Mutating a minibinder against ATP synthase subunit delta

The target is ATP synthase subunit delta from unclassified Flavobacteriaceae.

Target sequence: MKETRASIRYAKATLAFAEEANSSQAVNDDIKSLMGLIKENLELSEVLENPMLGADRKEALMNAIFPEASEETKKLFSLLAVNNRMELLLLTCDNFMQLYAAQRGEVKVIVTTVIPLTLDLENQVLQEVKKLTDKKVILENKIDSSIIGGYILKIDDKEFDASISSQLKAIKTTLTKKELEV

Starting binder: SRDEREIARLIRMAEAMAAALMRRLPRAPPGSREQRRLIRVILRLMSLLFRLMREYARARRRRRR

Folding the sequences together gives this model.
Amino acid sequence: MKETRASIRYAKATLAFAEEANSSQAVNDDIKSLMGLIKENLELSEVLENPMLGADRKEALMNAIFPEASEETKKLFSLLAVNNRMELLLLTCDNFMQLYAAQRGEVKVIVTTVIPLTLDLENQVLQEVKKLTDKKVILENKIDSSIIGGYILKIDDKEFDASISSQLKAIKTTLTKKELEV
Amino acid sequence: SRDEREIARLIRMAEAMAAALMRRLPRAPPGSREQRRLIRVILRLMSLLFRLMREYARARRRRRR
Repeated sequence: MKETRASIRYAKATLAFAEEANSSQAVNDDIKSLMGLIKENLELSEVLENPMLGADRKEALMNAIFPEASEETKKLFSLLAVNNRMELLLLTCDNFMQLYAAQRGEVKVIVTTVIPLTLDLENQVLQEVKKLTDKKVILENKIDSSIIGGYILKIDDKEFDASISSQLKAIKTTLTKKELEV
Repeated sequence: SRDEREIARLIRMAEAMAAALMRRLPRAPPGSREQRRLIRVILRLMSLLFRLMREYARARRRRRR
């Protein structure tokens, strides 16, 4: 949480020099590849966090993994290495993608379901989201077996609960109100 | 001691292997099976190095007793 503020500052700085160089999309693409790599290799985060490896060695590792990365992506690696904050790379990249998406009028939508999204359910969710925003949607699926059915949408900091549990609660409230109207 | 010398030798070997693989890594096509394999091995070698450095430190402390 306290590292969130530092990571936001690094992400903003990176976006600023990427925009100055007209390379913000290239940097975002590099960051997407990096985030995918970390998901495949959880040990990378452990290496970046380990103080026994010097910051220059951590930077060299990232440059070796992404030799064709844009100059501004390499500047991000250097910026974190110079400040001895390479452990913040993953969080900084996540913040960069959010800032980049916000600038382009995109919105990240998290849909929470019991099972992985099927094509049919994904289309259904996208149709509902289009009713809530005219922005371009970036959809992310989370699995939560504790919901009975339906789904929960999170758009930015707002949550829309279409689960079966929420629908039953709404029906119960409606029935109670009808009794009072008499 | 003999333990210190053995651990130091293993550290040097692991460092040399990691360095060699680090030189190969940028030439592997992005997203390729070769790249993923090199990354995995390099990260495992770095983890091994961290463990060996701790063992080396322990061996030095035992010698002082």

All structures and binding outcomes here were predicted by computer, not measured.

Step 1. Binding was modelled for S47→R/F50→I/M53→Y, which helped greatly. S47 had no steady partner, whereas R47 lay against target E43 and formed a salt bridge with target E46. The smaller I50 kept the phenylalanine's contacts with target N50, M52 and L53 but lost V47. Y53 stayed on target M52 and added a hydrogen bond to target R57, which also gained a salt bridge from binder E15. The new polar pairings plausibly contributed, and all three mutations were carried forward.

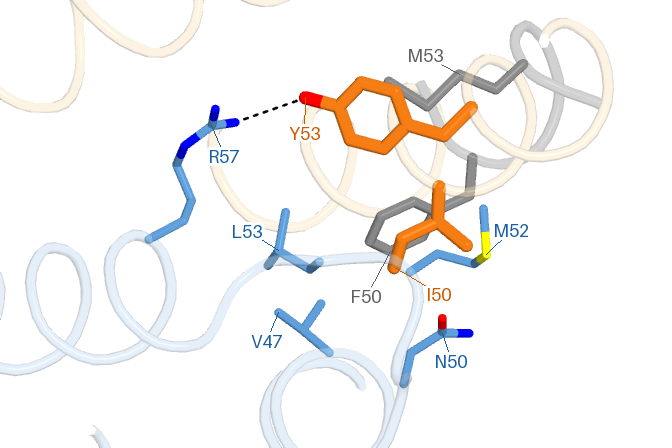
F50→I and M53→Y beside target V47, N50, M52, L53 and R57, with old side chains gray, new ones orange and target residues blue. Each close-up shows one of several predicted models, with close polar atoms joined by dashes; some don't hold up in repeat predictions, and the text doesn't count them.

Step 2. Swapped into the running best, M22→Q/I39→P/Y53→W was predicted to impair binding severely. The variant could not be placed reliably on the target. M22 had covered target A60, L61 and A64, and I39 had rested on target I65. A polar glutamine suits that greasy patch poorly, and proline tends to break helices, so either could have outweighed whatever tryptophan did.

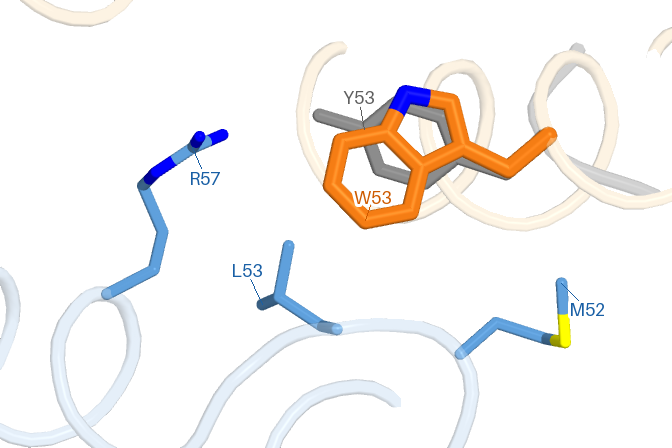
Y53→W, overlaid on the earlier design's pose, near target M52, L53 and R57.

Step 3. The binder bearing L25→I/R36→L/I39→V underperformed the running best in the prediction. L25 had sat firmly against target A64 and I65, which I25 only grazed. V39 still reached target I65, and L36 traded a faint contact with target E40 for one with L37. Binder I42 gained target L61 as binder M46 lost it. Isoleucine branches closer to the backbone than leucine, which may explain the looser fit at 25.

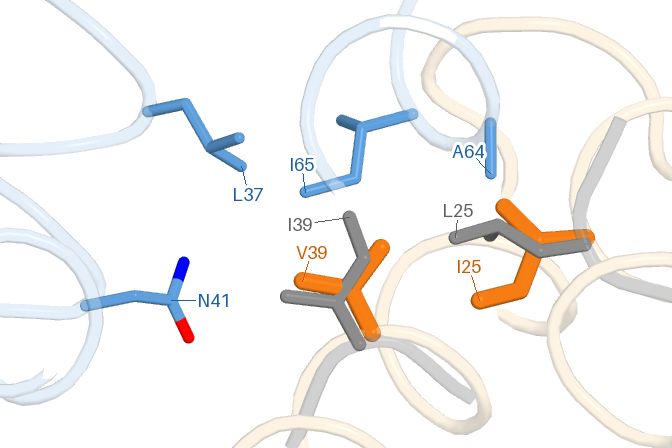
L25→I and I39→V with target L37, N41, A64 and I65.

Step 4. R36→M/I39→L/L43→E was likely a major setback, and no dependable complex emerged. R36 had been peripheral, but I39 had contacted target I65, and L43 had nestled among target E43, L44 and V47. Glutamate there would put a negative charge against nonpolar side chains and next to another acid. That seems the likeliest cause, although it was not tested alone.

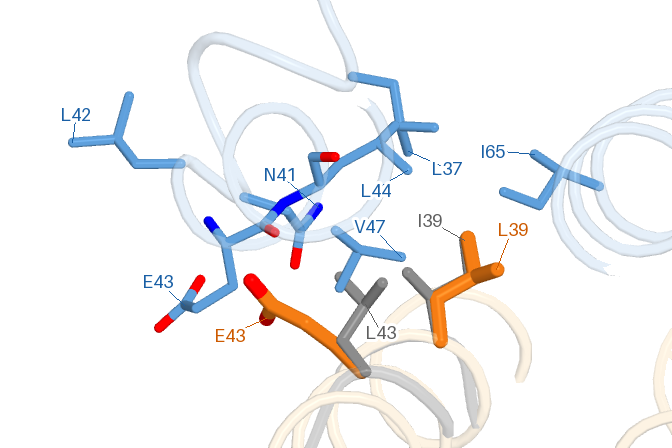
L43→E and I39→L, overlaid on the earlier design's pose, near target L37, E43, L44, V47 and I65.

Step 5. Relative to the running best, L25→M/L49→Y/R54→W made a much poorer predicted binder. M25 retained target A64 and I65. Y49 reached target L53 and hydrogen-bonded to R57, and W54 settled on target M52, both replacing marginal contacts. However, binder P26 lost target A64 and P67, and binder M22 lost target A60. The added bulk on the second helix may have shifted the first helix out of position.

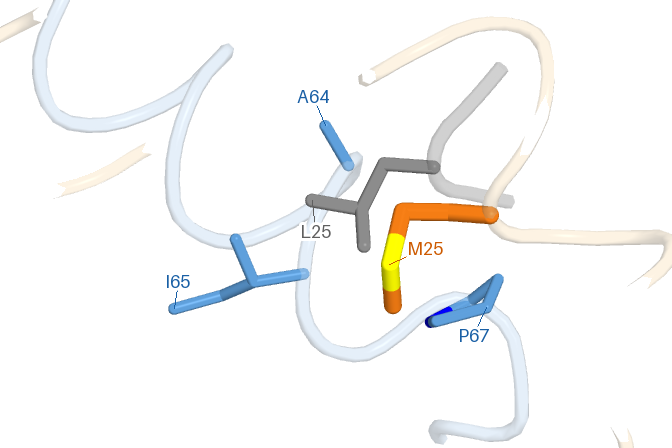
L25→M beside target A64, I65 and P67.

Step 6. Adding Q35→M/L43→I/Y53→H was expected to make binding much weaker. Methionine could not reproduce the hydrogen bond from Q35 to the backbone of target I65. I43 picked up target N41 but lost V47, and H53 only skimmed target M52, with no bond to R57. Binder M46 also came away from target R57 and L61. The damage was probably spread along the second helix.

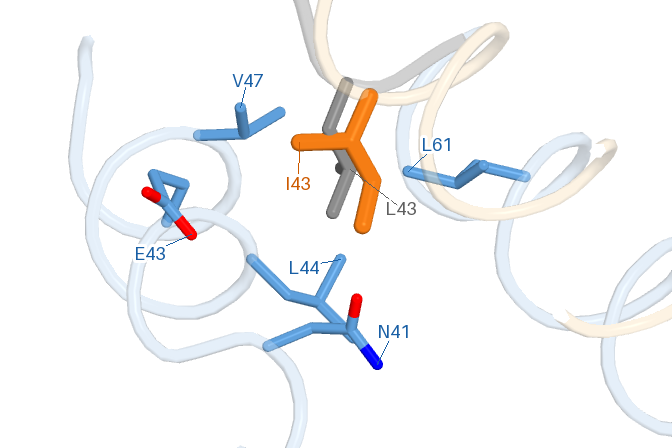
L43→I among target N41, E43, L44, V47 and L61.

Step 7. Binding was computed for A19→D/M22→L/P30→Q, which helped. Where A19 had no steady partner, D19 formed a salt bridge with target R57. L22 held target A60 and L61 while giving up A64, and Q30, in the loop, brushed target I65, F66 and P67. Binder Y53 lost its hydrogen bond to target R57, so the aspartate may have offered that arginine a better partner. This trio joined the running best.

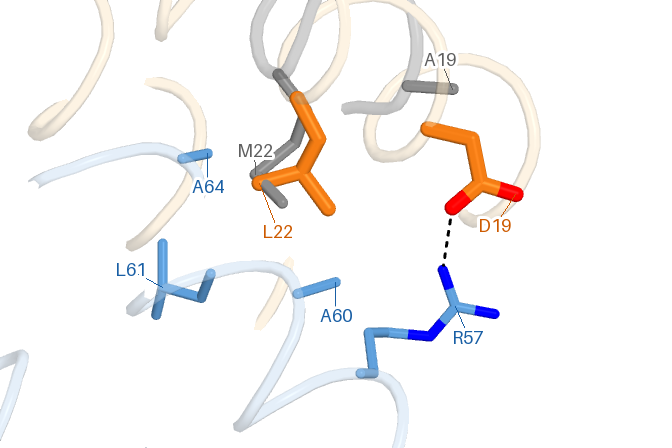
M22→L and A19→D with target R57, A60, L61 and A64.

Step 8. In the running best, the I39→T/R40→D/I42→W change sharply impaired modelled binding. T39 kept only a faint touch on target I65, where isoleucine had made firm contact, and D40 was as peripheral as R40. W42 spread over target V47, R57 and L61, where I42 had just grazed L61, but binder Y53 lost target M52. Perhaps the large ring wedged the surfaces apart while threonine weakened a hydrophobic anchor.

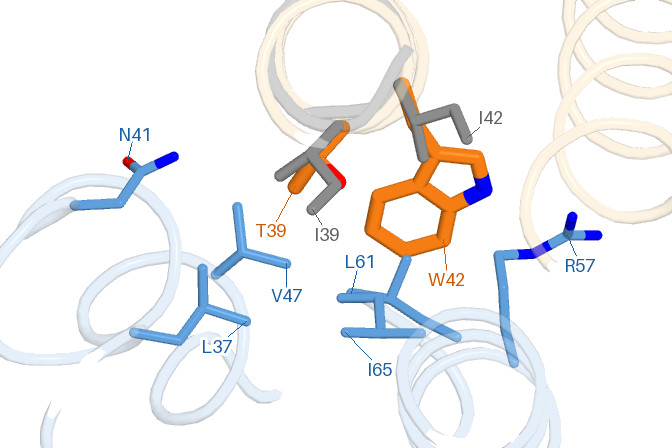
I42→W and I39→T near target L37, N41, V47, R57, L61 and I65.

Step 9. The binder carrying L22→F/I42→V/L43→F was predicted to fall far short of the running best. F22 extended to target R57 and A64, while binder E15 lost its salt bridge to that arginine. F43 kept target N41 and L44 but lost E43 and V47. V42, like I42, hardly met target L61. Rigid rings seem to have fitted these sites less well than leucines.

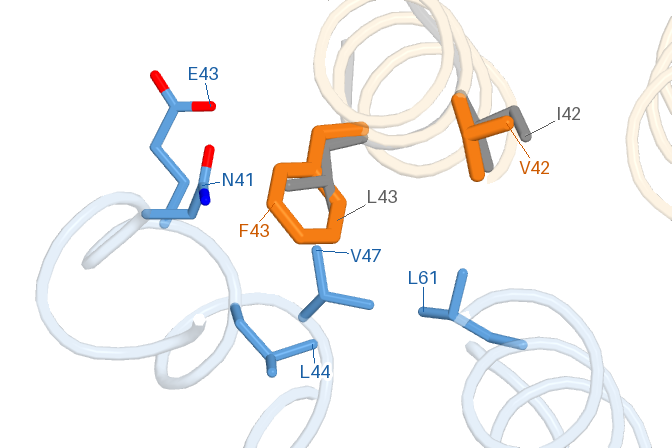
L43→F and I42→V with target N41, E43, L44, V47 and L61.

Step 10. L25→R/L43→I/Y53→I was likely a large step backward. R25 gave up the leucine's contacts with target A64 and I65 and brought its positive charge close to target K74. I43 again missed target V47, although I53 retained target M52. Nearby, binder L22 lost target L61 and binder P26 lost target A64. Charge repulsion and lost hydrophobic contact could both have loosened the first helix.

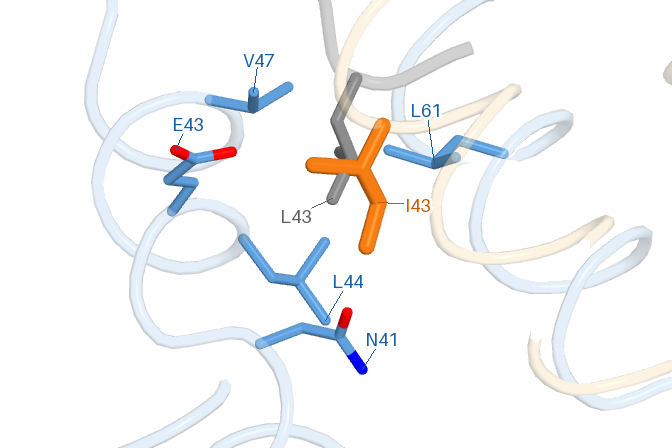
L43→I beside target N41, E43, L44, V47 and L61.

Step 11. Compared with the running best, L22→F/L43→P/R47→M gave a far poorer binder in the model, with no trustworthy binding position. Proline replaced the leucine that had contacted target N41, E43, L44 and V47, and it probably disturbed the helix too. Methionine could not supply the salt bridge from R47 to target E46. Any effect of phenylalanine near target A60 and L61 could not be separated out.

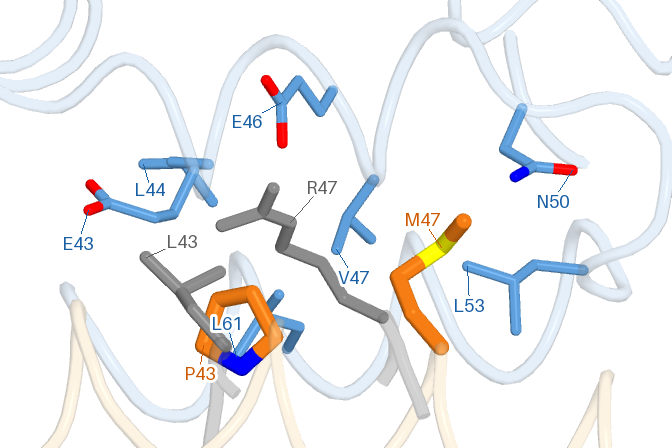
L43→P and R47→M near target E43, L44, E46 and V47.

Step 12. Introducing D19→A/M46→Y/I50→L was expected to weaken binding. Alanine removed the salt bridge from position 19 to target R57. Y46 kept target V47, L53 and L61 but lost R57, while L50 added target L53 to its N50 and M52 contacts. Binder Y53 regained its hydrogen bond to target R57, yet the design still did worse, which fits the idea that the aspartate was the more useful partner.

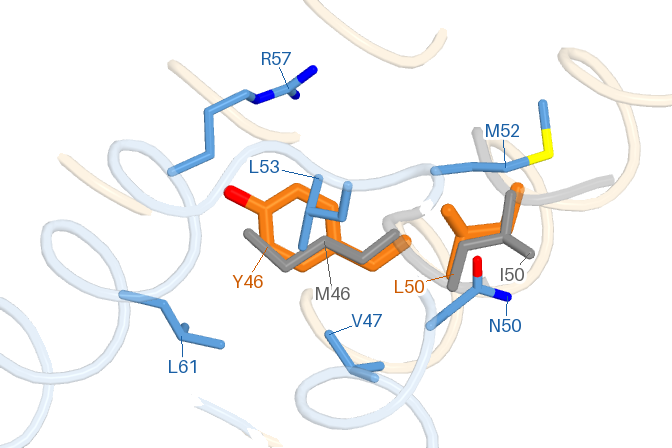
M46→Y and I50→L with target V47, N50, M52, L53, R57 and L61.

Step 13. Binding was predicted for L25→M/Q30→N/R47→E, which hurt it. M25 preserved the contacts with target A64 and I65, and the shorter N30 lost the glutamine's light touch on the target loop. E47 replaced the salt bridge to target E46 with two neighbouring negative charges, and binder L43 slipped off target V47. The charge reversal is the most natural explanation.

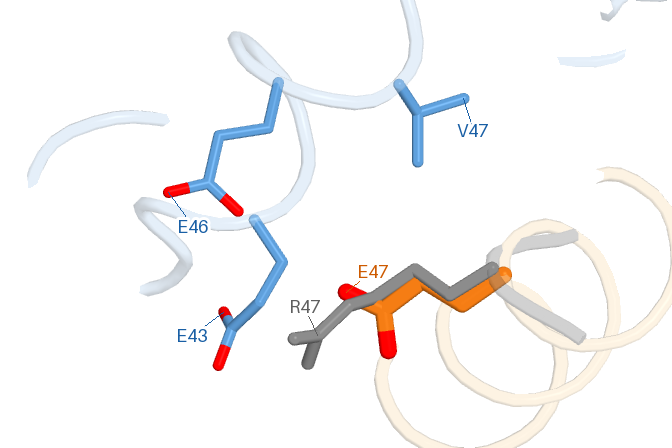
R47→E facing target E43, E46 and V47.

Step 14. Swapped into the running best, L25→E/Q30→H/L43→F badly impaired predicted binding, and the binder's position became uncertain. Glutamate put a charge where leucine had covered target A64 and I65, and phenylalanine at 43 had already been part of the poor result in step 9. Q30 had made only light contacts, so the two lost leucines probably mattered more than the histidine.

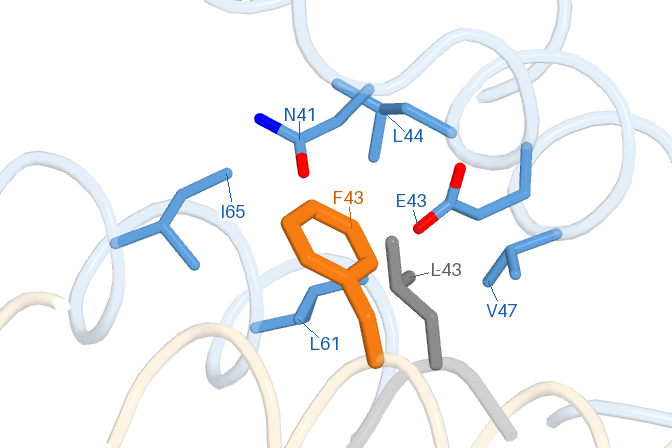
L43→F near target N41, E43, L44, V47, L61 and I65.

Step 15. The binder with I39→V/R47→I/I50→L trailed the running best in the prediction. V39 still met target I65, and L50 again added target L53. I47 lay against target E43, E46 and V47 but could form no salt bridge, and the bridge from binder E15 to target R57 also disappeared. Extra nonpolar contact apparently did not make up for the missing charge pairs.

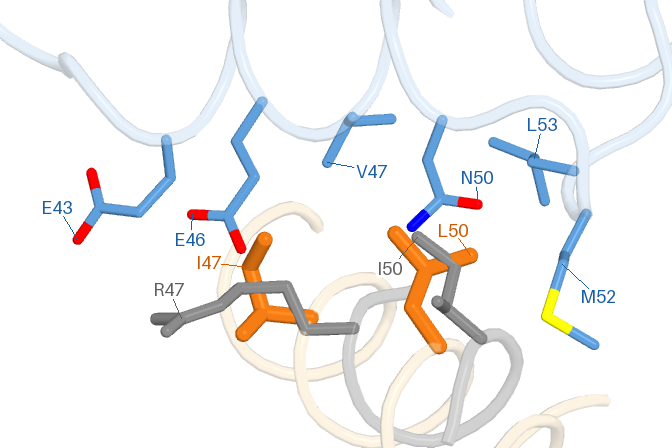
I50→L and R47→I with target E43, E46, V47, N50, M52 and L53.

Step 16. E15→D/L43→I/Y53→V was likely a setback. D15 kept the salt bridge to target R57 but lost the close side-chain contact of the longer glutamate. I43 once more failed to reach target V47, and V53 made only slight contact with target M52. Each replacement had less reach than the original, and the losses may have added up.

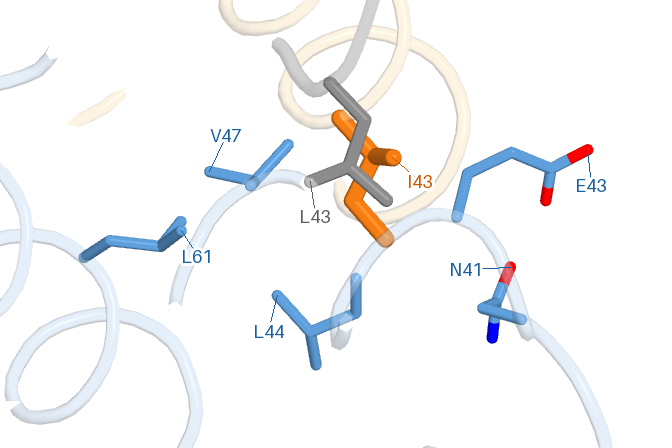
L43→I with target N41, E43, L44, V47 and L61.

Step 17. Relative to the running best, R40→K/I42→V/M46→Y made a roughly equivalent predicted binder, and it was not kept. K40 and V42 remained at the fringe, near target N41 and L61 respectively. Y46 covered target V47, L53 and L61 and lost R57, just as in step 12. Tyrosine therefore seemed tolerable here, which suggests that the other mutations caused that earlier decline.

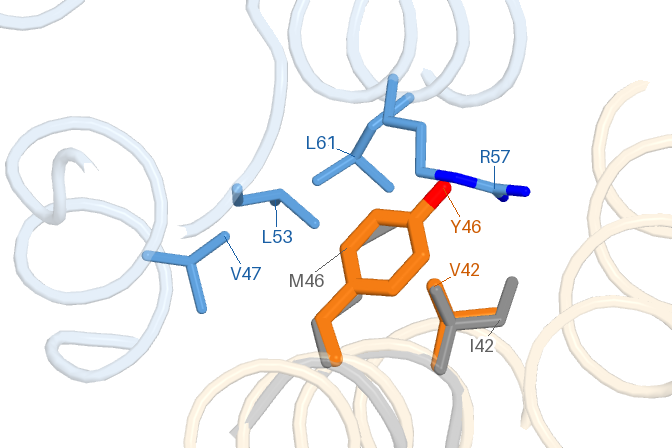
M46→Y and I42→V beside target V47, L53, R57 and L61.

Step 18. Adding A18→V/I42→T/R54→E was expected to make binding tighter. V18 gained a light touch on target R57. T42 and E54 remained as marginal as their predecessors, near target L61 and target N50 and M52 respectively. Binder I50 took over target L53 from binder M46. These small shifts do not really explain the gain. All three mutations were kept.

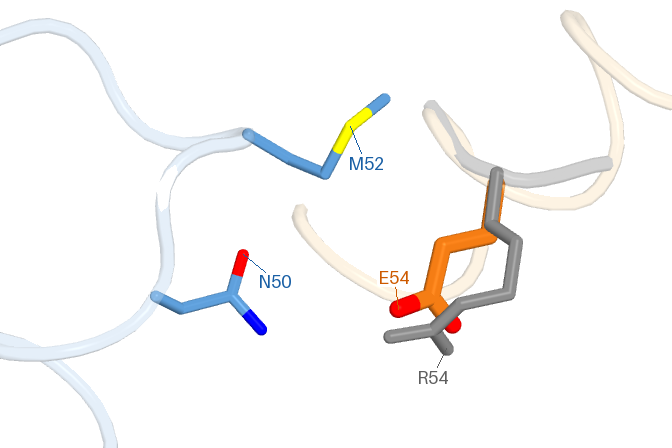
R54→E near target N50 and M52.

The best design overall combined the mutations of steps 1, 7 and 18. It was predicted to bind far better than the starting binder, with a confidently modelled interface.

Final binder: SRDEREIARLIRMAEAMVDALLRRLPRAPQGSREQRRLIRVTLRLMRLLIRLYEEYARARRRRRR

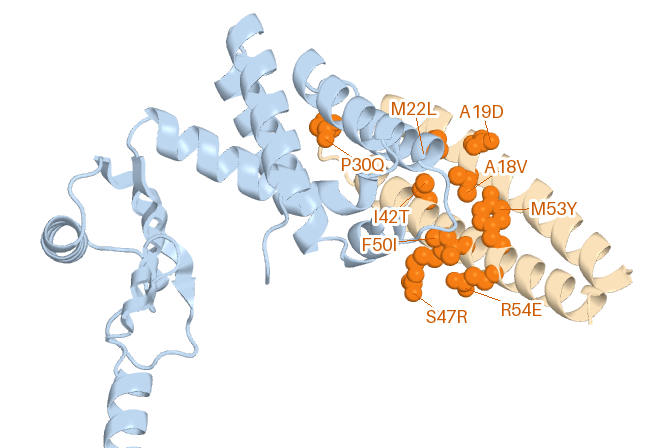
The final complex, with the target pale blue, the binder pale orange and side chains that differ from the start as orange spheres.

The predictions favor a hydrophobic center with matched charges around it, although every mutation came in a group and individual roles are inferred. On the binder's first helix, they favor L22 against target A60 and L61, L25 against target A64 and I65, and P26 against target A64 and P67. On the second, they favor I39 against target I65, with Q35 bonding to that residue's backbone, and L43 against target E43, L44 and V47. Every variant that replaced L25, I39 or L43 did worse, even with a similar side chain. Binder M46 covered target V47 and L61, where tyrosine also seemed acceptable, while I50 met target N50 and L53, and Y53 met target M52.

For charges, the predictions favor acids at binder 15 and 19 to pair with target R57, and arginine at binder 47 to pair with target E46. They disfavor proline within the second helix, charges at binder 25 or 43, an acid at 47, phenylalanine at 22 or 43, and tryptophan at 42. Bulky side chains often made new contacts while established ones disappeared, so preserving the existing fit looked more valuable than covering more surface.